Mutating an antibody Fv against ICEBs1 excisionase

The starting design is an antibody Fv that cannot be placed with confidence on its target, the ICEBs1 excisionase from Bacillota. Every structure and every change in binding described here comes from computation, not from measurement.

Target sequence: MNAKTDDVFVRSAELQEMLGVKRTKAFLIIKQLNKELADKGYITIRGRVPRKYFYERLGIVGAKA

Starting design: VH: QVQLVQSGAEVKKPGSSVKVSCKASGGTLILLLISWVRQAPGQGLEWMGWIMPVLDKINYAQKFQGRVIITADESSNTAYMELNSLKSEDTAVYYCAKMLNEISPYTGRLITTGFDIWGQGTMVTVSS VL: DIVLTQTPLSLPVSLGDQASISCRSSQSLVDSYGNTYLHWYLQKPGQSPKLLIYKASNRASGVPDRFSGSGSGTDFTLKISRVEAEDLGVYFCSQNFKESSITFGAGTKLELK

A model of the two together, with the target as the first chain:
Amino acid sequence: MNAKTDDVFVRSAELQEMLGVKRTKAFLIIKQLNKELADKGYITIRGRVPRKYFYERLGIVGAKA
Amino acid sequence: QVQLVQSGAEVKKPGSSVKVSCKASGGTLILLLISWVRQAPGQGLEWMGWIMPVLDKINYAQKFQGRVIITADESSNTAYMELNSLKSEDTAVYYCAKMLNEISPYTGRLITTGFDIWGQGTMVTVSS
Amino acid sequence: DIVLTQTPLSLPVSLGDQASISCRSSQSLVDSYGNTYLHWYLQKPGQSPKLLIYKASNRASGVPDRFSGSGSGTDFTLKISRVEAEDLGVYFCSQNFKESSITFGAGTKLELK
Repeated sequence: MNAKTDDVFVRSAELQEMLGVKRTKAFLIIKQLNKELADKGYITIRGRVPRKYFYERLGIVGAKA
Repeated sequence: QVQLVQSGAEVKKPGSSVKVSCKASGGTLILLLISWVRQAPGQGLEWMGWIMPVLDKINYAQKFQGRVIITADESSNTAYMELNSLKSEDTAVYYCAKMLNEISPYTGRLITTGFDIWGQGTMVTVSS
Repeated sequence: DIVLTQTPLSLPVSLGDQASISCRSSQSLVDSYGNTYLHWYLQKPGQSPKLLIYKASNRASGVPDRFSGSGSGTDFTLKISRVEAEDLGVYFCSQNFKESSITFGAGTKLELK
């Protein structure tokens, strides 16, 4: 299994590690971010969120891949 | 692009309580880590606590434990700080501030740094 | 709590001078990976504090390059290579080594002679 399969998206497992949260909370965060994107008319994918959007909305600066 | 706008100045009597609001725009408040910091006249800055609502996580400074209640309301995009049993030494400007975050290149975990966005401050005067 | 001691408390300058402000911590602010949890703010008269430097040496967005931070462990320095009128105000250092205990230095007032 690739350690990081997609630089474009953040998935539950990576989010759990980054924030120190369990699966249920990680999915809640992804769901809330995808709801914001869906409300803006973007197509979303369940269980993952664009990395750039995730960083922007959680106030993450200077993060490099 | 996040902005934090706070409620107006208040004059309170000793023994009463105050609740200061901090409304976010340009961002979703429950996804932010919001701190409350106060500054008494002519004095330095004093951290009171923070909340990160989406994580159900709150921390209070030991000095304020039991007197301060920090909450957030998703529907109004607003954080609140309530300080009880007011004394004259609680006279201060109260700020809300958003923390700046980074992802550690070594652990991949979120770490917090400084306060990058501050509200305009709310003067609370406690006098009899 | 971690105590931050700033020196000097007042720093009179002429415009164009170099300025140097010290912040000493009662314990190390560096984690096992080398991350430093020391930050600098400027508070101009009548305004909220503004972040200048985070993690000892990183300039915040929009901060001019005449501001620089250095130090590690317990001793930290903020330098202004050429003071301008807009730089006058009170400078604070702050630490967040532990998420449940954030403290500030007492401040250094940068003012005209």

HC and LC denote the binder's heavy and light chains, and residues are numbered sequentially along each chain.

1. How would you rate the combination of V to Y at HC position 54, L to Y at 100 and R to I at 109? Harmful to predicted binding, most likely. The mutations add aromatic bulk to CDR-H2 and CDR-H3 and remove a positive charge. Neither version has a reliable placement on the target, so contacts cannot explain the decline. The starting sequence remains the working design.

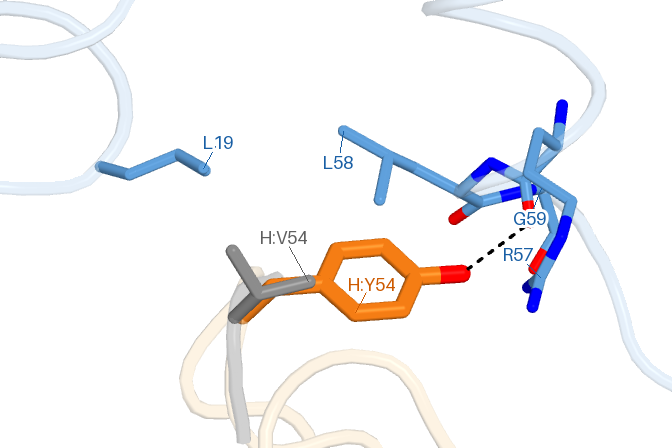
HC V to Y at position 54, with the old binder laid onto the new pose, the old side chain gray, the new one orange, and target L19, R57, L58 and G59 blue. Throughout, dashed lines are the polar contacts of just the one model drawn; the text follows the consensus of the predictions, so the two can differ.

2. With I to R at HC position 30, D to S at 56 and L to E at 100, does binding drop? Yes, it is predicted to drop. Two hydrophobic side chains become charged, and CDR-H2 loses an acid. The binder still finds no definite position, leaving no interface to interpret, and the set is discarded.

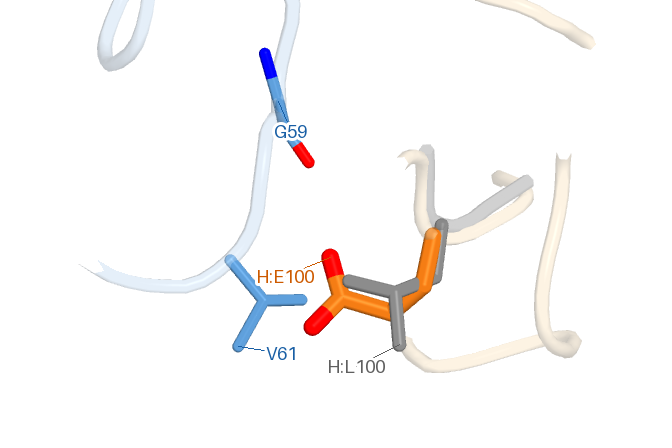
HC L to E at position 100, shown with target G59 and V61.

3. How do I to R at HC position 30, L to T at 55 and N to K at 101 look for binding? Very promising: modelled binding improves greatly. A defined interface now appears. In CDR-H1, HC R30 lies against target Q32 and hydrogen-bonds to it. In CDR-H2, HC T55 rests on the hydrophobic target residues L19 and V21. In CDR-H3, HC K101 hydrogen-bonds to the backbone of target L58, while its own backbone pairs with that of target V61. This step alone cannot divide the credit, and all three mutations enter the working design.

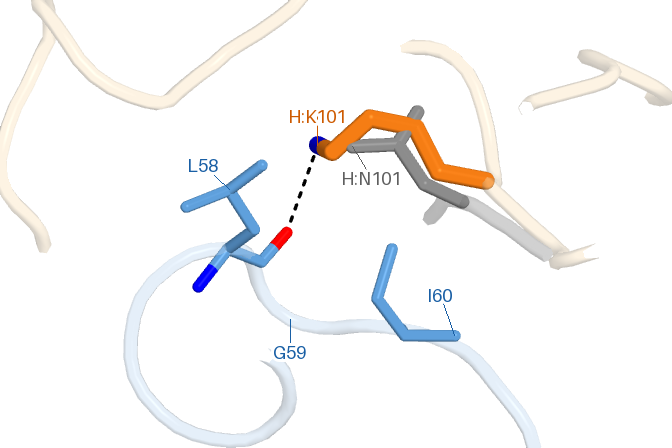
HC N to K at position 101, shown with target L58, G59 and I60.

4. Do D to S at HC position 56 and G to A at 108 confer improved recognition of the target? No, predicted recognition worsens. HC D56 forms a salt bridge with target K25, which serine reduces to a hydrogen bond. HC position 108 only grazes target M18, whether glycine or alanine. The lost charge pairing is a plausible cause, though alanine could also restrict the loop. Neither mutation is kept.

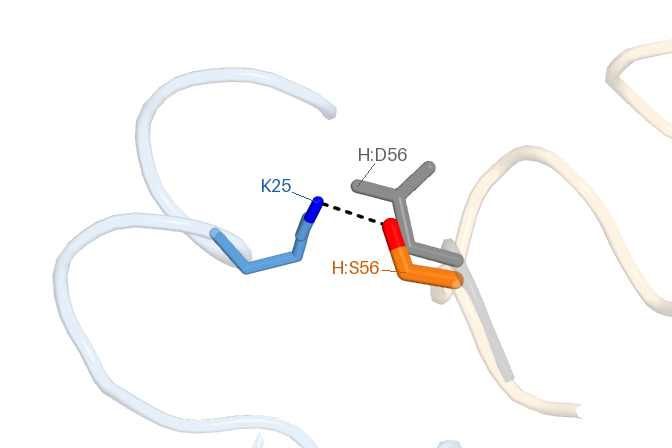
HC D to S at position 56, shown with target K25.

5. How does T to V at HC position 55 rate as a modification? Very harmful to computed binding. Valine has nearly the shape of threonine and still meets target L19 and V21, but it lacks the hydroxyl. Nearby, HC K57 loses its hydrogen bonds to the backbone of target L19 and G20, along with its packing against G20. New contacts from HC L31 to target L58 and from HC K101 to target I60 do not compensate. The hydroxyl may help hold CDR-H2 in a shape that positions HC K57. Threonine stays.

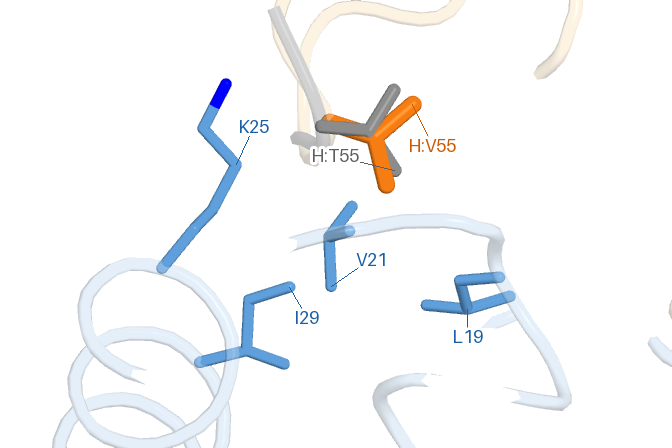
HC T to V at position 55, shown with target L19, V21, K25 and I29.

6. Judge T to Q at HC position 55: does binding drop? Yes, it drops steeply in the prediction. Threonine sits against target L19 and V21, whereas the glutamine variant has no dependable placement. Polarity alone seems insufficient, and glutamine may be too long. Together with the valine result, this suggests a need for a side chain both compact and polar. The working design is unchanged.

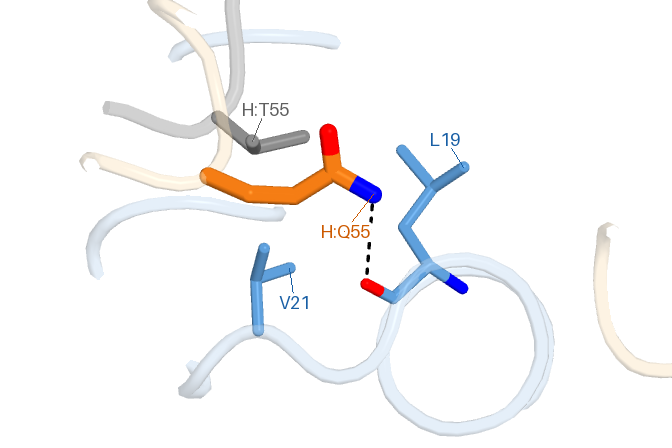
HC T to Q at position 55, shown with target L19 and V21.

7. How does K to N at HC position 101 look for binding? Poor; predicted binding deteriorates sharply. Restoring asparagine preserves the backbone pairing with target V61 and adds contact with target I60, but the hydrogen bond to the backbone of target L58 disappears. That residue ends a helix, where exposed carbonyl oxygens generally suit a positive group, so lysine's reach and charge probably both help. This reversion isolates HC K101 as important to the design from step 3, and the lysine is retained.

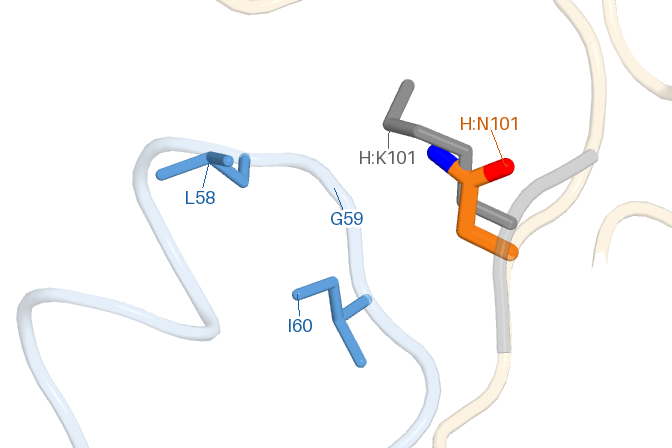
HC K to N at position 101, shown with target L58, G59 and I60.

8. Do V to I at HC position 54, K to Y at 57 and K to F at 101 improve recognition? No, modelled recognition becomes far worse. In the working design, HC V54 touches target I29, and both lysines hydrogen-bond to the target backbone. The variant cannot be placed reliably. Replacing flexible, charged donors with aromatic rings plausibly removes those anchors, although no single mutation can be blamed. All three are dropped.

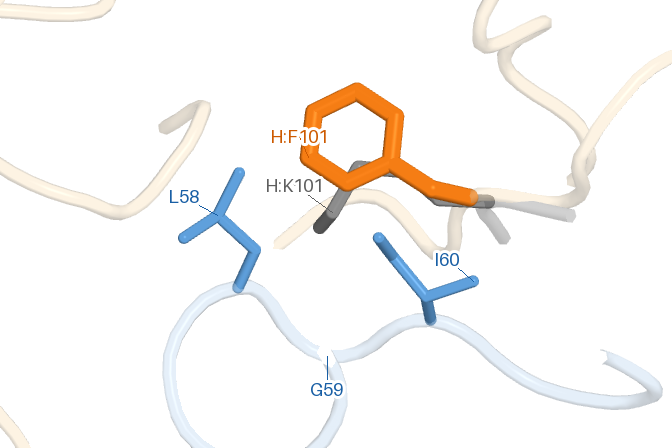
HC K to F at position 101, shown with target L58, G59 and I60.

9. How would you rate R to I at HC position 30 together with L to Y at 100? Strongly harmful to expected binding. Beforehand, HC R30 hydrogen-bonds to target Q32 and HC L100 leans on target V61; afterward, the binder's position is uncertain. Isoleucine's side chain cannot hydrogen-bond, and tyrosine may fit poorly where leucine sits. Either could account for the loss, and neither is carried forward.

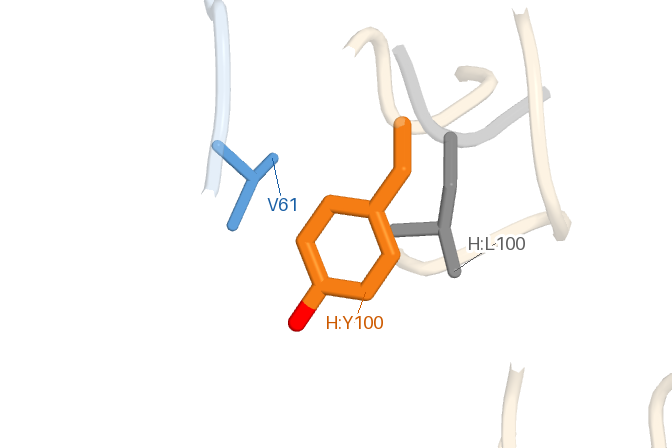
HC L to Y at position 100, shown with target V61.

10. Judge K to M at HC position 57: does binding drop? Yes, computed binding falls a long way. Methionine still lies against target G20, but it lacks lysine's ammonium group, and the hydrogen bonds to the backbone of target L19 and G20 vanish. Since the packing survives, the charged tip appears to be what counts, in agreement with step 5. The working design keeps HC K57.

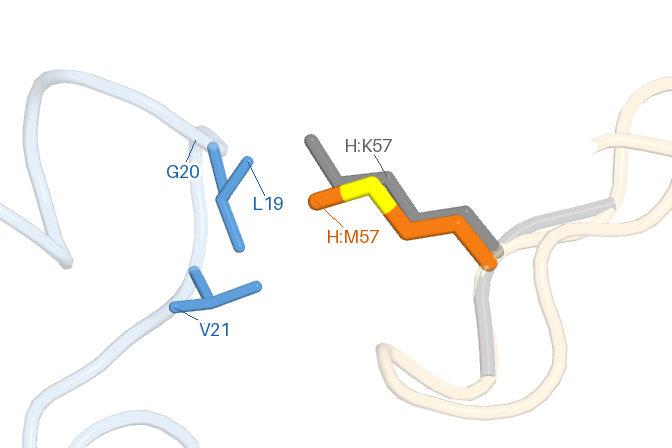
HC K to M at position 57, shown with target L19, G20 and V21.

11. How do R to N at HC position 30 and L to F at 100 look for binding? Poor, with a large predicted decline. The shorter asparagine only brushes target Q32, giving up arginine's hydrogen bond and close fit. Phenylalanine maintains the contact with target V61. Lost reach at HC position 30 is the more visible explanation, but a cost from the larger ring cannot be excluded. The pair is set aside.

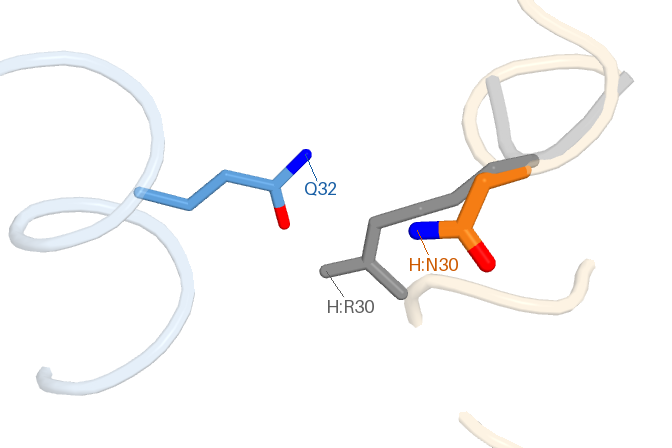
HC R to N at position 30, shown with target Q32.

12. Do G to N at HC position 108 and R to K at 109 confer improved recognition? Yes, predicted recognition improves. Where glycine scarcely reaches target M18, HC N108 contacts target A3 and hydrogen-bonds to target E14, whose carboxylate suits an amide donor. HC K109 lies against target E17 as arginine does, keeping a positive residue beside an acidic one. The new contacts belong to the asparagine, but the mutations are not tested separately. Both join the working design.

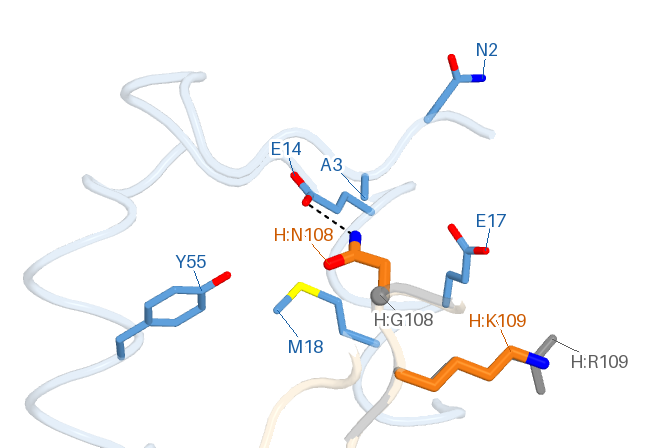
HC G to N at position 108 and R to K at 109, shown with target N2, A3, E14, E17, M18 and Y55.

13. How would you rate P to D at HC position 105 with N to Y at 108? Very harmful to modelled binding. HC Y108 hydrogen-bonds to target N2 but gives up asparagine's contacts with target A3 and E14. HC position 105 makes no lasting contact in either version, yet removing a rigid proline could loosen CDR-H3. Both effects may contribute, and the working design stands.

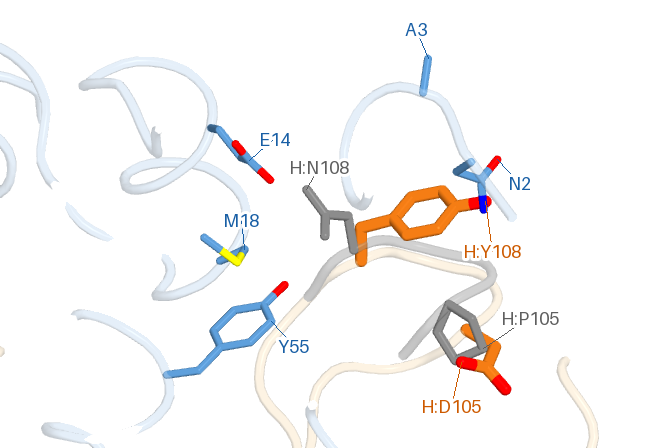
HC N to Y at position 108 and P to D at 105, shown with target N2, A3, E14, M18 and Y55.

14. Judge L to Y at HC position 31: does binding drop? No, it is predicted to climb. Leucine contacts only target R57, while tyrosine spreads across target L33, E36, R57 and L58 and hydrogen-bonds to E36. Tyrosine seems well matched to this mixed patch, offering a ring for the nonpolar surface and a hydroxyl for the acid. The mutation is carried forward.

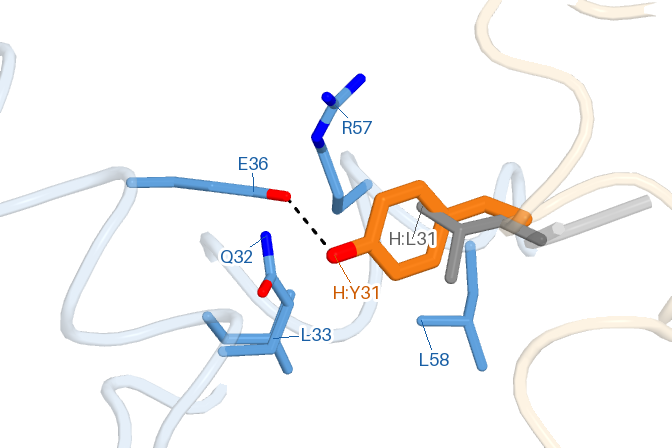
HC L to Y at position 31, shown with target Q32, L33, E36, R57 and L58.

15. Do Y to K at HC position 31, V to Y at 54 and D to Q at 56 improve recognition? No, computed recognition worsens greatly. HC K31 gains a salt bridge with target E56, but it sits near the like charge of target R57 and loses tyrosine's contacts with target L33, E36 and L58. HC Q56 hardly reaches target K25, ending that salt bridge. HC T28 also loses its hydrogen bond to target R57, and HC K57 lets go of target G20. Some packing grows: HC Y54 extends from target I29 to L33 and L58, HC M52 meets target L58, and HC N108 meets target M18. These gains apparently cannot offset the losses, and none of the mutations is kept.

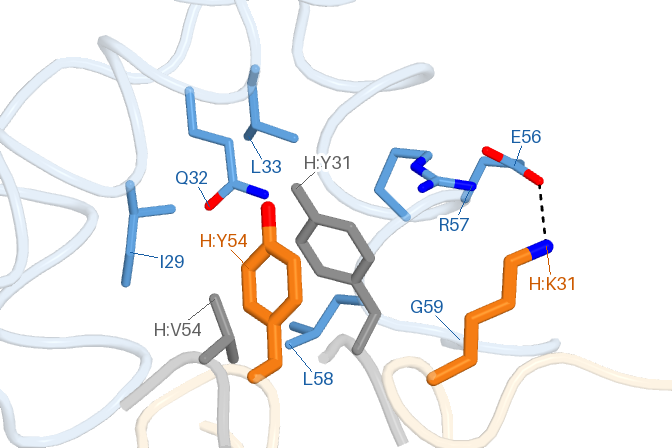
HC Y to K at position 31 and V to Y at 54, shown with target I29, Q32, L33, E56, R57, L58 and G59.

The best design overall is the working design from step 14. Its HC carries I to R at position 30, L to Y at 31, L to T at 55, N to K at 101, G to N at 108 and R to K at 109, and its LC is unchanged. It has a confidently modelled interface and is predicted to bind far better than the start.

Final design: VH: QVQLVQSGAEVKKPGSSVKVSCKASGGTLRYLLISWVRQAPGQGLEWMGWIMPVTDKINYAQKFQGRVIITADESSNTAYMELNSLKSEDTAVYYCAKMLKEISPYTNKLITTGFDIWGQGTMVTVSS VL: DIVLTQTPLSLPVSLGDQASISCRSSQSLVDSYGNTYLHWYLQKPGQSPKLLIYKASNRASGVPDRFSGSGSGTDFTLKISRVEAEDLGVYFCSQNFKESSITFGAGTKLELK

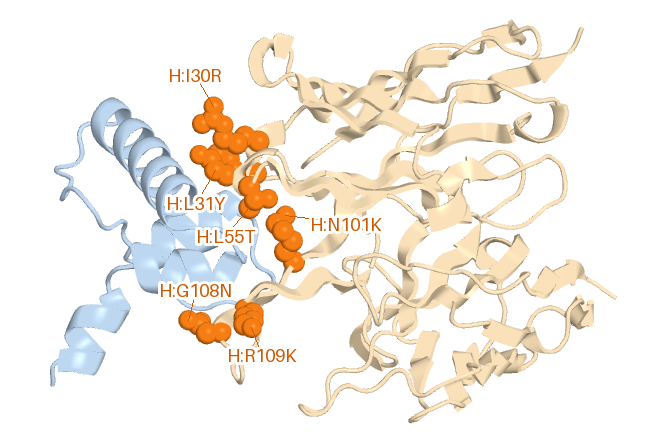
The whole final complex, with the target pale blue, the binder pale orange and the side chains that differ from the start as orange spheres.

Against this target, the predictions favor an interface carried by the HC loops. Single mutations give the firmest guidance: lysines at HC positions 57 and 101 to bond with the target backbone at L19, G20 and L58, a compact, polar threonine at HC 55, and tyrosine at HC 31 to cover the patch around target L33 and E36.

Combined mutations suggest, less firmly, a long polar side chain at HC 30 beside target Q32, an acid at HC 56 for target K25, and asparagine and lysine at HC 108 and 109 facing target E14 and E17. Aliphatic residues supply nonpolar contact: HC V54 with target I29, HC L100 with target V61, HC I103 with target M18, Y55 and I60, and HC L110 with target L19. HC L110 also pairs backbones with target M18, and HC T28 hydrogen-bonds to target R57, although HC positions 28, 103 and 110 are never varied.

The predictions disfavor removing the lysines that bond to the target backbone, or replacing HC T55 with valine or glutamine. Every combination that neutralizes HC D56 or puts an aromatic ring at HC 54 or 100 also fares worse. In these models, extra packing does not make up for losing well-placed hydrogen bonds and charge pairs.